An arginine projects from a helix of the CHAT domain-containing protein of Nostoc sphaeroides, with lysines nearby and a hydrophobic stretch farther along. This helical surface is the site for an antibody Fv.

Target sequence: MEGKQKQTDYMSKEYRNFKIALAIAQEIKDRQLEANALASLGSAYSSLEDYPKAIDYQEQSLAIALRVDSSVKTAEILTIYTFYQF

Starting design: VH: QVQLQESGAEVMKPGASVKISCKATGYTFTSYFMEWVKQRPGHGLEWIGEIYPGDGSTYYNEKFKGKATFTADTSSNTAYMQLSSLTSEDSAVYYCARDFQGFDYWGQGTTLTVSS VL: DIELTQSPATLSVTPGDSVSLSCRASQSIDDYLHWYQQKSHESPRLLIKYASTLESGIPSRFSGSGSGTDFTLSINSVETEDFGMYFCQQDKDYPFTFGGGTKLEIK

Here is the predicted structure of the unmutated complex.
Amino acid sequence: MEGKQKQTDYMSKEYRNFKIALAIAQEIKDRQLEANALASLGSAYSSLEDYPKAIDYQEQSLAIALRVDSSVKTAEILTIYTFYQF
Amino acid sequence: QVQLQESGAEVMKPGASVKISCKATGYTFTSYFMEWVKQRPGHGLEWIGEIYPGDGSTYYNEKFKGKATFTADTSSNTAYMQLSSLTSEDSAVYYCARDFQGFDYWGQGTTLTVSS
Amino acid sequence: DIELTQSPATLSVTPGDSVSLSCRASQSIDDYLHWYQQKSHESPRLLIKYASTLESGIPSRFSGSGSGTDFTLSINSVETEDFGMYFCQQDKDYPFTFGGGTKLEIK
Repeated sequence: MEGKQKQTDYMSKEYRNFKIALAIAQEIKDRQLEANALASLGSAYSSLEDYPKAIDYQEQSLAIALRVDSSVKTAEILTIYTFYQF
Repeated sequence: QVQLQESGAEVMKPGASVKISCKATGYTFTSYFMEWVKQRPGHGLEWIGEIYPGDGSTYYNEKFKGKATFTADTSSNTAYMQLSSLTSEDSAVYYCARDFQGFDYWGQGTTLTVSS
Repeated sequence: DIELTQSPATLSVTPGDSVSLSCRASQSIDDYLHWYQQKSHESPRLLIKYASTLESGIPSRFSGSGSGTDFTLSINSVETEDFGMYFCQQDKDYPFTFGGGTKLEIK
């Protein structure tokens, strides 16, 4: 059915946009935007079942989130991990 | 200064393979797509495909699948395109170009001549 | 594949004239349309991105308009350095495609 082929093409264009957003974030040194773009790339590659890339992008996102060192962000990360470990 | 420097002109025989290089300087190589474009007189500009050096992801125009293979070496900031099983139809100028929101920087072009 | 049709194929003008070049897409590409200039023996140069946004360093006599399927590149008061080939290109969908080009030449 045509929907599957169009879905795959859309997903290719979608993570292309996240890579552009990542480049912008890196040029303007916006670490929050950078972490968000990396997380979005991780989700996009997980949807494509490319789990090695998905994990790599999610780990990069987490590394940046931890370096931004916000007590709110640190608490959010720990809450998310605790809540979803099960 | 963003610059894309391509390898020099090539003269090849039919059936051979060639590898064209595109060395990037002046920007973060891993953060931008690299595009490859073919130009022949009478056929205009044809998009061959792209590579994202940051994770090695590629996308090929269906017309060039099996003909072109993209790689990137992040230690030398160089993208490569290999063309296999050359025929006279592969004689063209080949460009690399950075894509950021349009193809904003282009290599100088590599002329490939395939003749017997 | 999305076909881009440029017209006219050749446009002959005198410096100082104002001109418009057309690019028409076979299906809607929203504003994912970019314009390039290519002078003889040179690489293409990006002029306009996303149909209407002027690229940095490009003279303000260049402008772009349109969305969907019909796009126009305009040059207000053509200068001698403007003669050459002009291409439109879409990146809405894979594969990315170029128009056949318009040659701008001196009358």

Structures and outcomes here all come from computation, with nothing measured at the bench. Numbering is sequential along each chain. Antibody residues carry VH or VL, and unprefixed residues belong to the target. Each round is compared with the template, the best design so far.

In the starting model, the arginine, R16, forms salt bridges with VH E35, VH E50 and VH D99 and lies against VH F33 and VL F96.

## Round 1

Problem: Is predicted binding preserved with S to V at VH position 31 and Y to R at VL position 94?

Solution: No, it falls sharply. VH S31 hydrogen-bonds to Q26 and VL Y94 rests against S12 and K13, but the variant cannot be placed reliably. Valine lacks the hydroxyl, and arginine brings positive charge toward K13 and R16; either could be responsible.

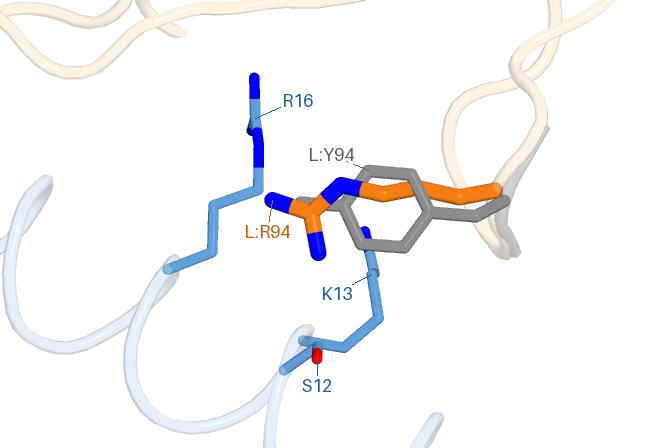
Y to R at VL position 94, overlaid on the template's pose near S12, K13 and R16, with the old side chain gray, the new one orange and target residues blue. Throughout, dashed lines are the polar contacts of just the one model drawn; some don't hold up in repeat predictions, and the text doesn't count them.

## Round 2

Problem: How would you describe the predicted impact of S to F at VH position 57 and Y to H at VL position 94?

Solution: Strongly negative, and no dependable pose emerges. Phenylalanine cannot make the hydrogen bonds that VH S57 offers K19 and Y45, and may crowd them. Histidine also has less surface than tyrosine to lay against S12 and K13.

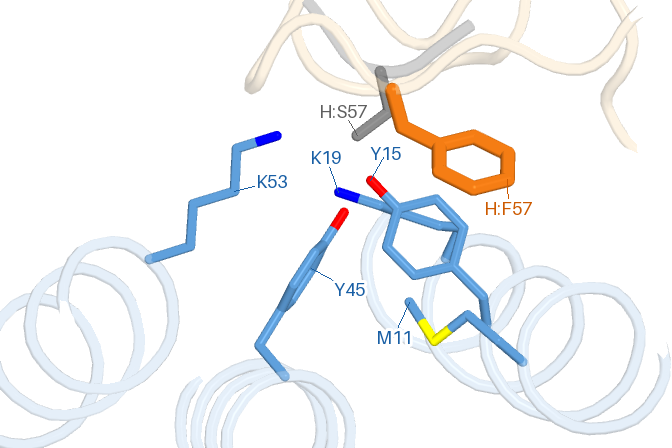
S to F at VH position 57, with K19, Y45 and K53.

## Round 3

Problem: With S to P at VH position 31 and F to L at VH position 100, is affinity expected to rise or fall?

Solution: It rises in the prediction, and this variant becomes the template. VH P31 trades the hydrogen bond to Q26 for close contact with A23 and Q26. VH L100 touches I20 and I24, where phenylalanine touched A23 and I24. Branched leucine may fit the isoleucines well, though either replacement could supply the gain.

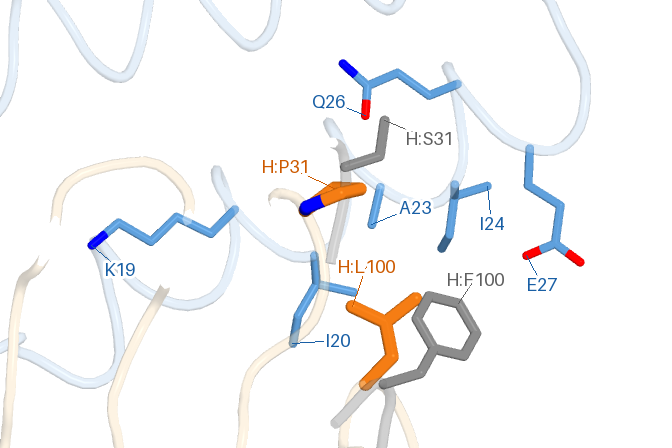
F to L at VH position 100 and S to P at VH position 31, with I20, A23, I24 and Q26.

## Round 4

Problem: Do P to S at VH position 31 and D to E at VL position 91 leave modelled binding unchanged?

Solution: No, it goes up, giving a new template. VH S31 recovers its hydrogen bond to Q26. VL E91 keeps the backbone hydrogen bond to K13 and adds a salt bridge with R16, plausibly through its longer reach. The hydrogen bond from VH Y32 to E27 disappears. The design now carries VH L100 and VL E91, so the proline is not needed to surpass the start.

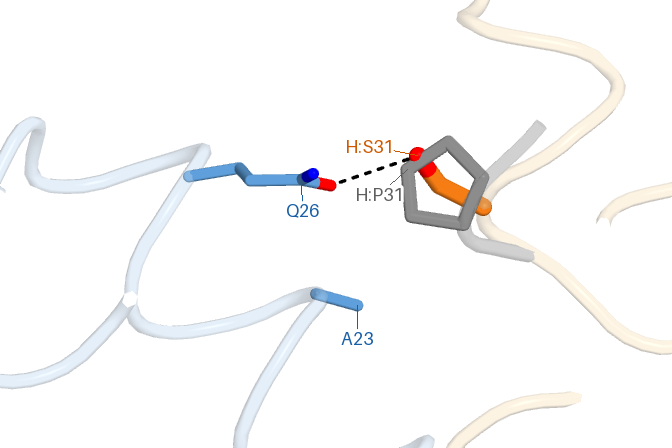
P to S at VH position 31, with A23 and Q26.

## Round 5

Problem: Does predicted binding survive S to T at VH position 57 and L to D at VH position 100?

Solution: It is greatly reduced. VH T57 keeps the hydrogen bond to K19 and adds others to Y45 and K53. However, VH D100 gives up leucine's contacts, which in this template are with I20 and A23, and sits close to the like-charged E27. VL F96 also loses touch with K13. Lost hydrophobic contact and repulsion probably outweigh the new bonds.

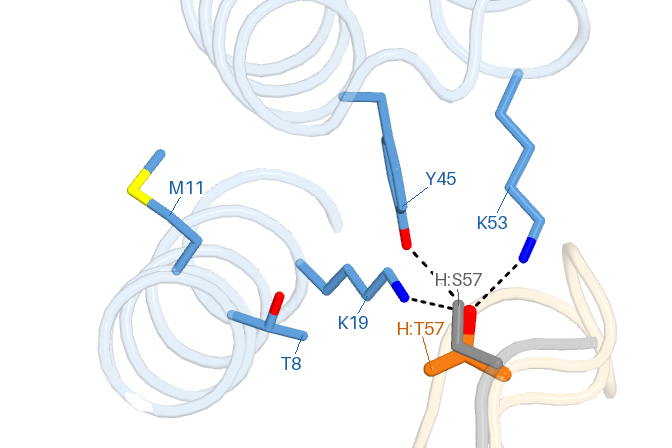
S to T at VH position 57, with K19, Y45 and K53.

## Round 6

Problem: What impact is predicted for L to G at VH position 100 and F to S at VL position 96?

Solution: Negative, most likely. VH G100 only grazes I20 and I24, and VL S96 lacks the ring's steady contact with K13 and R16. The antibody shifts: VH Y32 meets A23 and E27 and VH F33 meets I20, while VH D55 loses its hydrogen bonds to Y45 and Y57 and its contact with K53. Removing hydrophobic bulk seems to unseat distant contacts too.

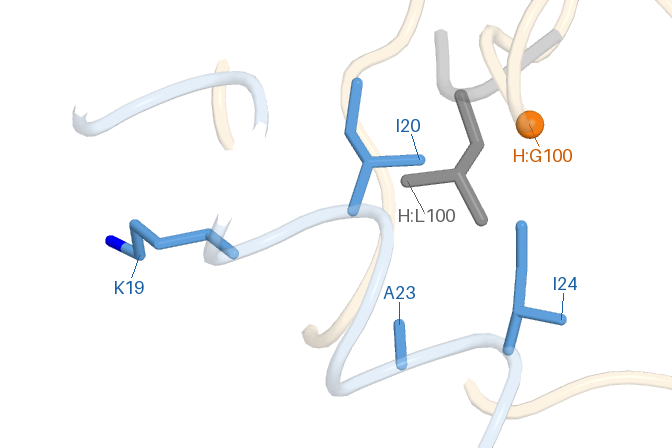
L to G at VH position 100, with I20, A23 and I24.

## Round 7

Problem: Could you tell me whether Y to F at VL position 94 and F to P at VL position 96 raise or lower computed affinity?

Solution: They lower it greatly in the model. VL F94 still rests against S12 and K13, whereas VL P96 loses the contacts with K13 and R16. Proline is the likelier cause, since it removes the ring and constrains the loop, but the missing tyrosine hydroxyl may also matter.

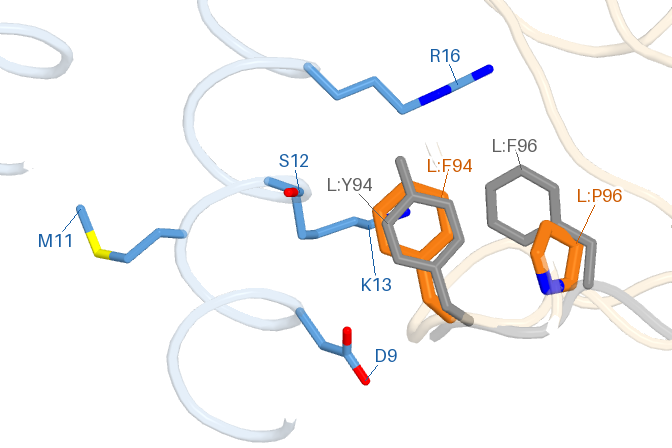
Y to F at VL position 94 and F to P at VL position 96, with S12, K13 and R16.

## Round 8

Problem: Is predicted binding unchanged by F to Y at VH position 33 and T to N at VH position 58?

Solution: No, it goes down. VH Y33 stays against R16 and K19 and adds a hydrogen bond to K19. VH N58 loses threonine's faint contact with D9, and both VL Y94 and VL F96 lose contact with K13. The extra hydrogen bond apparently fails to offset these losses.

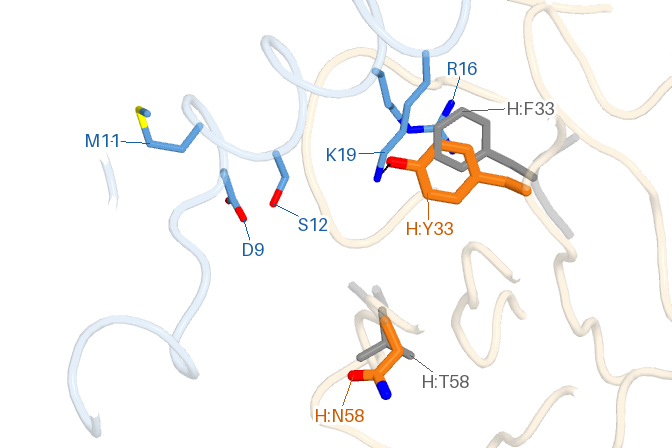
F to Y at VH position 33 and T to N at VH position 58, with D9, R16 and K19.

## Round 9

Problem: Is modelled binding preserved with Y to F at VH position 32 and E to Q at VL position 91?

Solution: No, it is reduced. Neither ring at VH position 32 contacts the target steadily. VL Q91 retains the backbone hydrogen bond to K13 but cannot form the salt bridge with R16, and VL F96 slips off K13. Losing negative charge beside this basic patch is a plausible explanation.

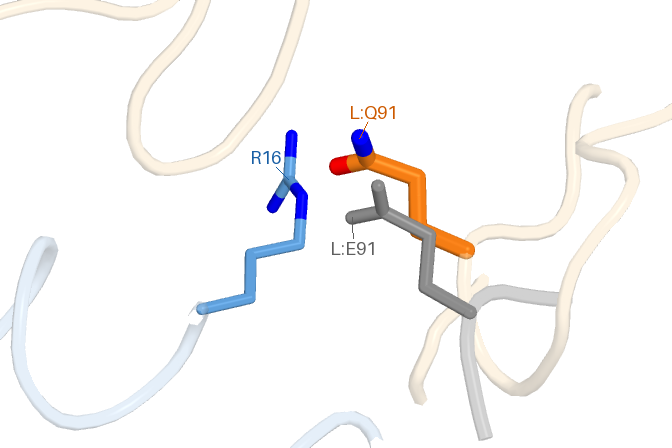
E to Q at VL position 91, with R16.

## Round 10

Problem: How would you rate the expected effect of D to W at VH position 55 and Q to D at VH position 101?

Solution: Strongly negative, and the variant's placement is uncertain. VH D55 forms a salt bridge with K19, hydrogen-bonds to Y45 and Y57, and nestles against K53 and Y57. Bulky, neutral tryptophan seems ill suited to that role. The second replacement adds charge where VH Q101 brushes the hydrophobic I20 and I24, which may also hurt.

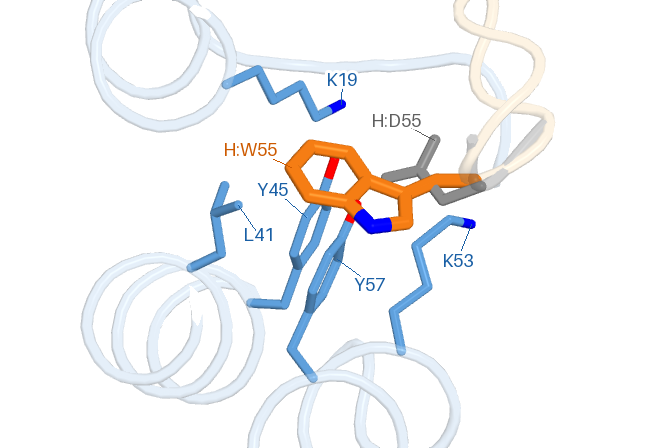
D to W at VH position 55, overlaid on the template's pose near K19, Y45, K53 and Y57.

## Round 11

Problem: Do S to Q at VH position 31 and L to K at VH position 100 gain or lose predicted affinity?

Solution: They lose a great deal, leaving no trustworthy model of the complex. Glutamine may be too long to reproduce serine's bond to Q26. Lysine puts charge where leucine meets I20 and A23; together with round 5, this suggests the patch dislikes charge of either sign.

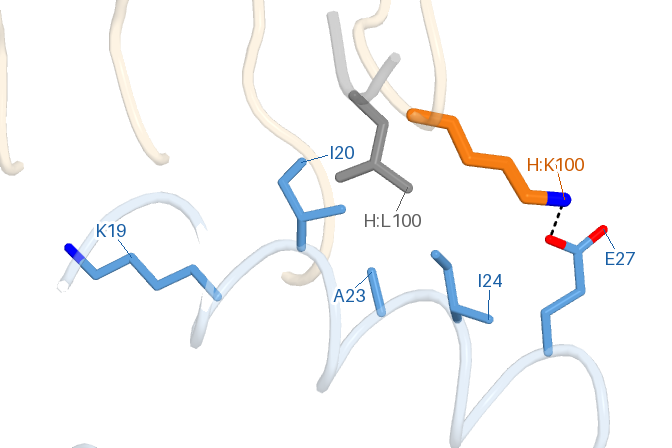
L to K at VH position 100, with I20, A23, I24 and E27.

## Round 12

Problem: Do E to G at VL position 91 and F to G at VL position 96 leave computed binding as it is?

Solution: No, it drops steeply. VL G91 keeps the backbone hydrogen bond to K13, which needs no side chain, but the salt bridge with R16 goes. VL G96 no longer covers K13 and R16. The glycines may also loosen the loop.

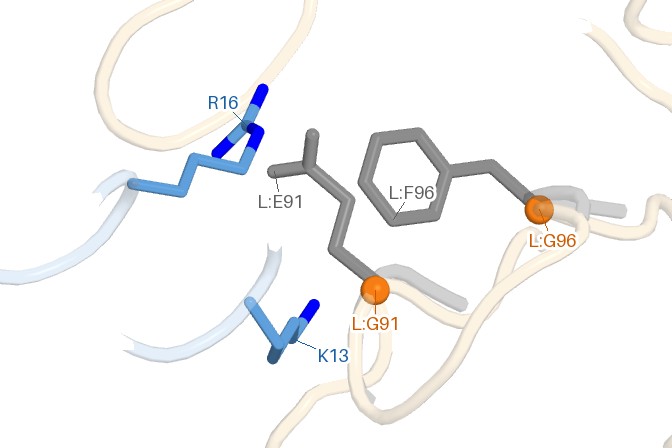
E to G at VL position 91 and F to G at VL position 96, with K13 and R16.

## Round 13

Problem: Is predicted binding retained with D to M at VH position 55 and T to N at VH position 58?

Solution: No, it is much reduced, with no reliable arrangement found. Methionine cannot reproduce aspartate's polar bonds to K19, Y45 and Y57. VH position 58 only skims D9, and its asparagine accompanies a milder loss in round 8, so suspicion falls mainly on methionine.

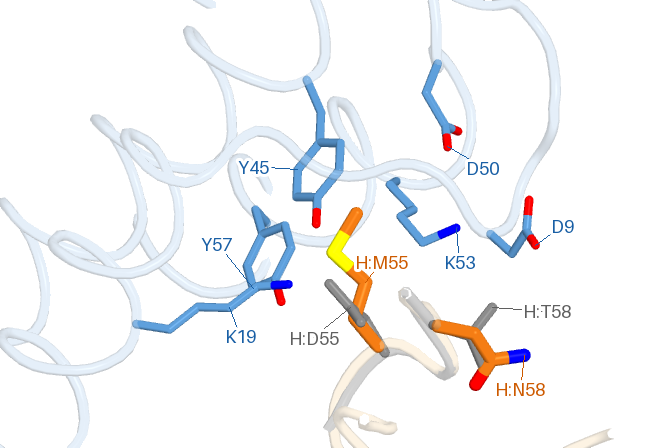
D to M at VH position 55 and T to N at VH position 58, overlaid on the template's pose near D9, K19, Y45 and Y57.

## Round 14

Problem: How would you describe the modelled impact of Y to E at VL position 32 and P to L at VL position 95?

Solution: Positive, most likely, and both pass into the template. VL E32 forms a salt bridge with K13 where tyrosine had no steady contact. VL position 95 stays off the target, though leucine may reshape the loop: VL Y94 now reaches R16, while VL E91 loses its salt bridge there. Pairing with K13 is an appealing explanation, but the two replacements are not tested apart.

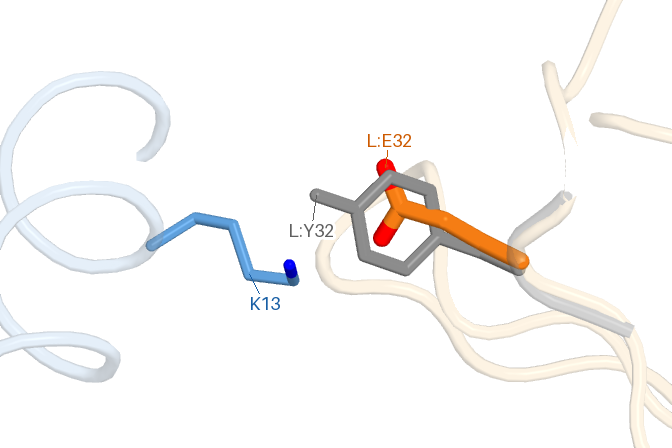
Y to E at VL position 32, with K13.

## Round 15

Problem: Would you expect affinity to rise or fall with F to H at VH position 33 and E to S at VH position 50?

Solution: It is predicted to fall sharply. VH H33 still lies against R16 and K19, but VH S50 offers R16 only a hydrogen bond in place of a close-fitting salt bridge. K13 exchanges VL E32 and VL E91 for VL D93, and VH Y59 loses its hydrogen bond to D9. New bonds to E27 and K53 apparently cannot make up for the weaker hold on R16.

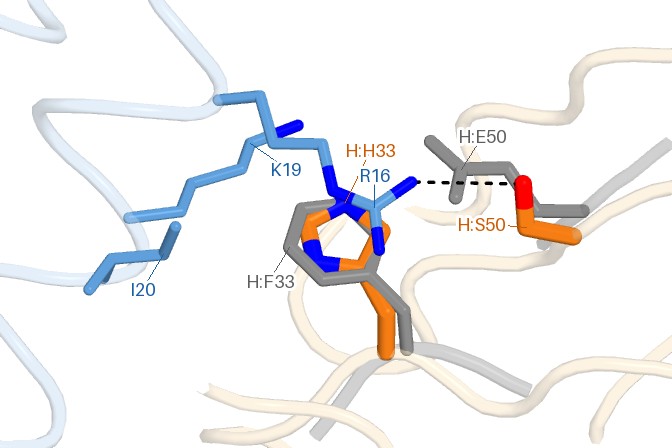
F to H at VH position 33 and E to S at VH position 50, with R16 and K19.

## Round 16

Problem: Is modelled binding unchanged by F to D at VH position 33 and D to Q at VH position 55?

Solution: No, it goes far down. VH D33 forms a salt bridge with K19 but gives up the ring's contact with R16. VH Q55 keeps only Y57 among aspartate's partners. The antibody shifts, and R16 loses VH E35 and VH E50, although it regains VL E91 and VH Y32 meets A23 and E27. Where the acid sits seems to matter, since overall charge is unchanged.

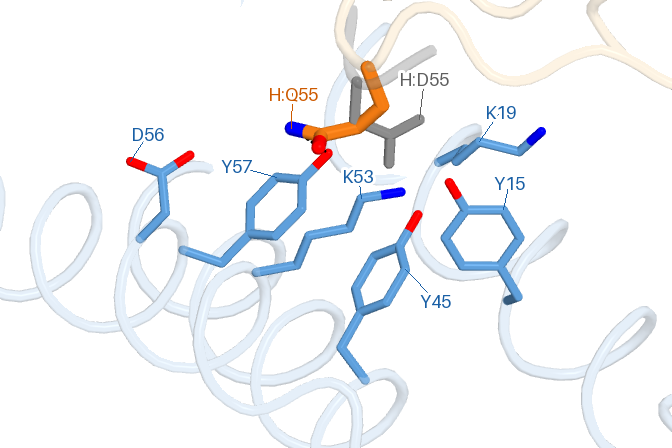
D to Q at VH position 55, with K19, Y45, K53 and Y57.

## Round 17

Problem: Is predicted binding preserved with E to R at VH position 50 and D to N at VH position 55?

Solution: No, it is greatly reduced, and the model finds no convincing placement. VH R50 would set positive charge against R16, its former salt-bridge partner. VH N55 keeps aspartate's shape but lacks the charge that pairs with K19. Both probably contribute.

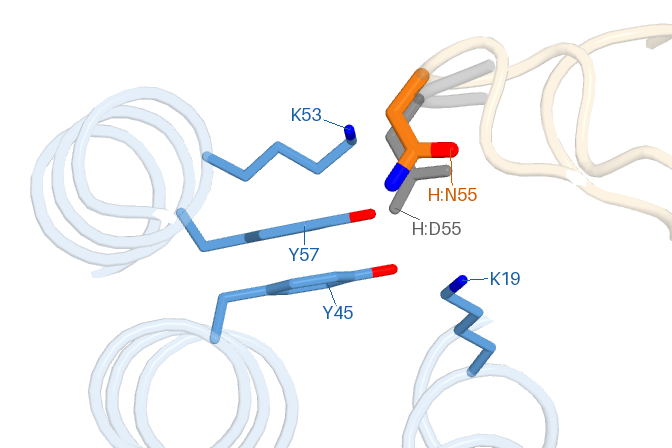
D to N at VH position 55, overlaid on the template's pose near K19, Y45, K53 and Y57.

## What the predictions favor

The best design comes from round 14 and carries VH L100, VL E32, VL E91 and VL L95. Its predicted binding is far better than the start's, with moderate confidence in the modelled interface.

Final design: VH: QVQLQESGAEVMKPGASVKISCKATGYTFTSYFMEWVKQRPGHGLEWIGEIYPGDGSTYYNEKFKGKATFTADTSSNTAYMQLSSLTSEDSAVYYCARDLQGFDYWGQGTTLTVSS VL: DIELTQSPATLSVTPGDSVSLSCRASQSIDDELHWYQQKSHESPRLLIKYASTLESGIPSRFSGSGSGTDFTLSINSVETEDFGMYFCQQEKDYLFTFGGGTKLEIK

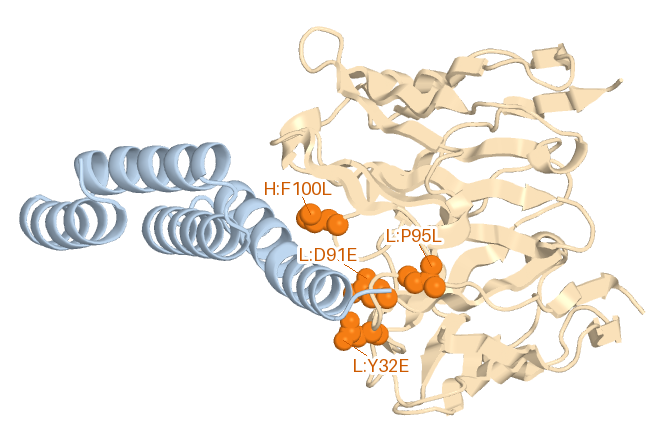
The final complex, with the target pale blue, the antibody pale orange and side chains that differ from the start as orange spheres.

The predictions favor acids facing the target's basic residues: VH E35, VH E50 and VH D99 at R16, VH D55 at K19, and VL E32 at K13. VL E91 is also favored, although its salt bridge comes and goes. Aromatic rings at VH positions 33 and 52 and VL positions 94 and 96 cover the long side chains of K13, R16 and K19. Small, polar VH S57 suits K19 and Y45, VH Y59 bonds to D9, and hydrophobic VH L100 suits I20 and A23.

Because replacements come in pairs, individual preferences remain inferences. The predictions argue against neutralizing VH D55 or VH E50, putting positive charge near K13 or R16, removing the ring at VL position 96, placing charge at VH position 100, and trading established contacts for an extra hydrogen bond.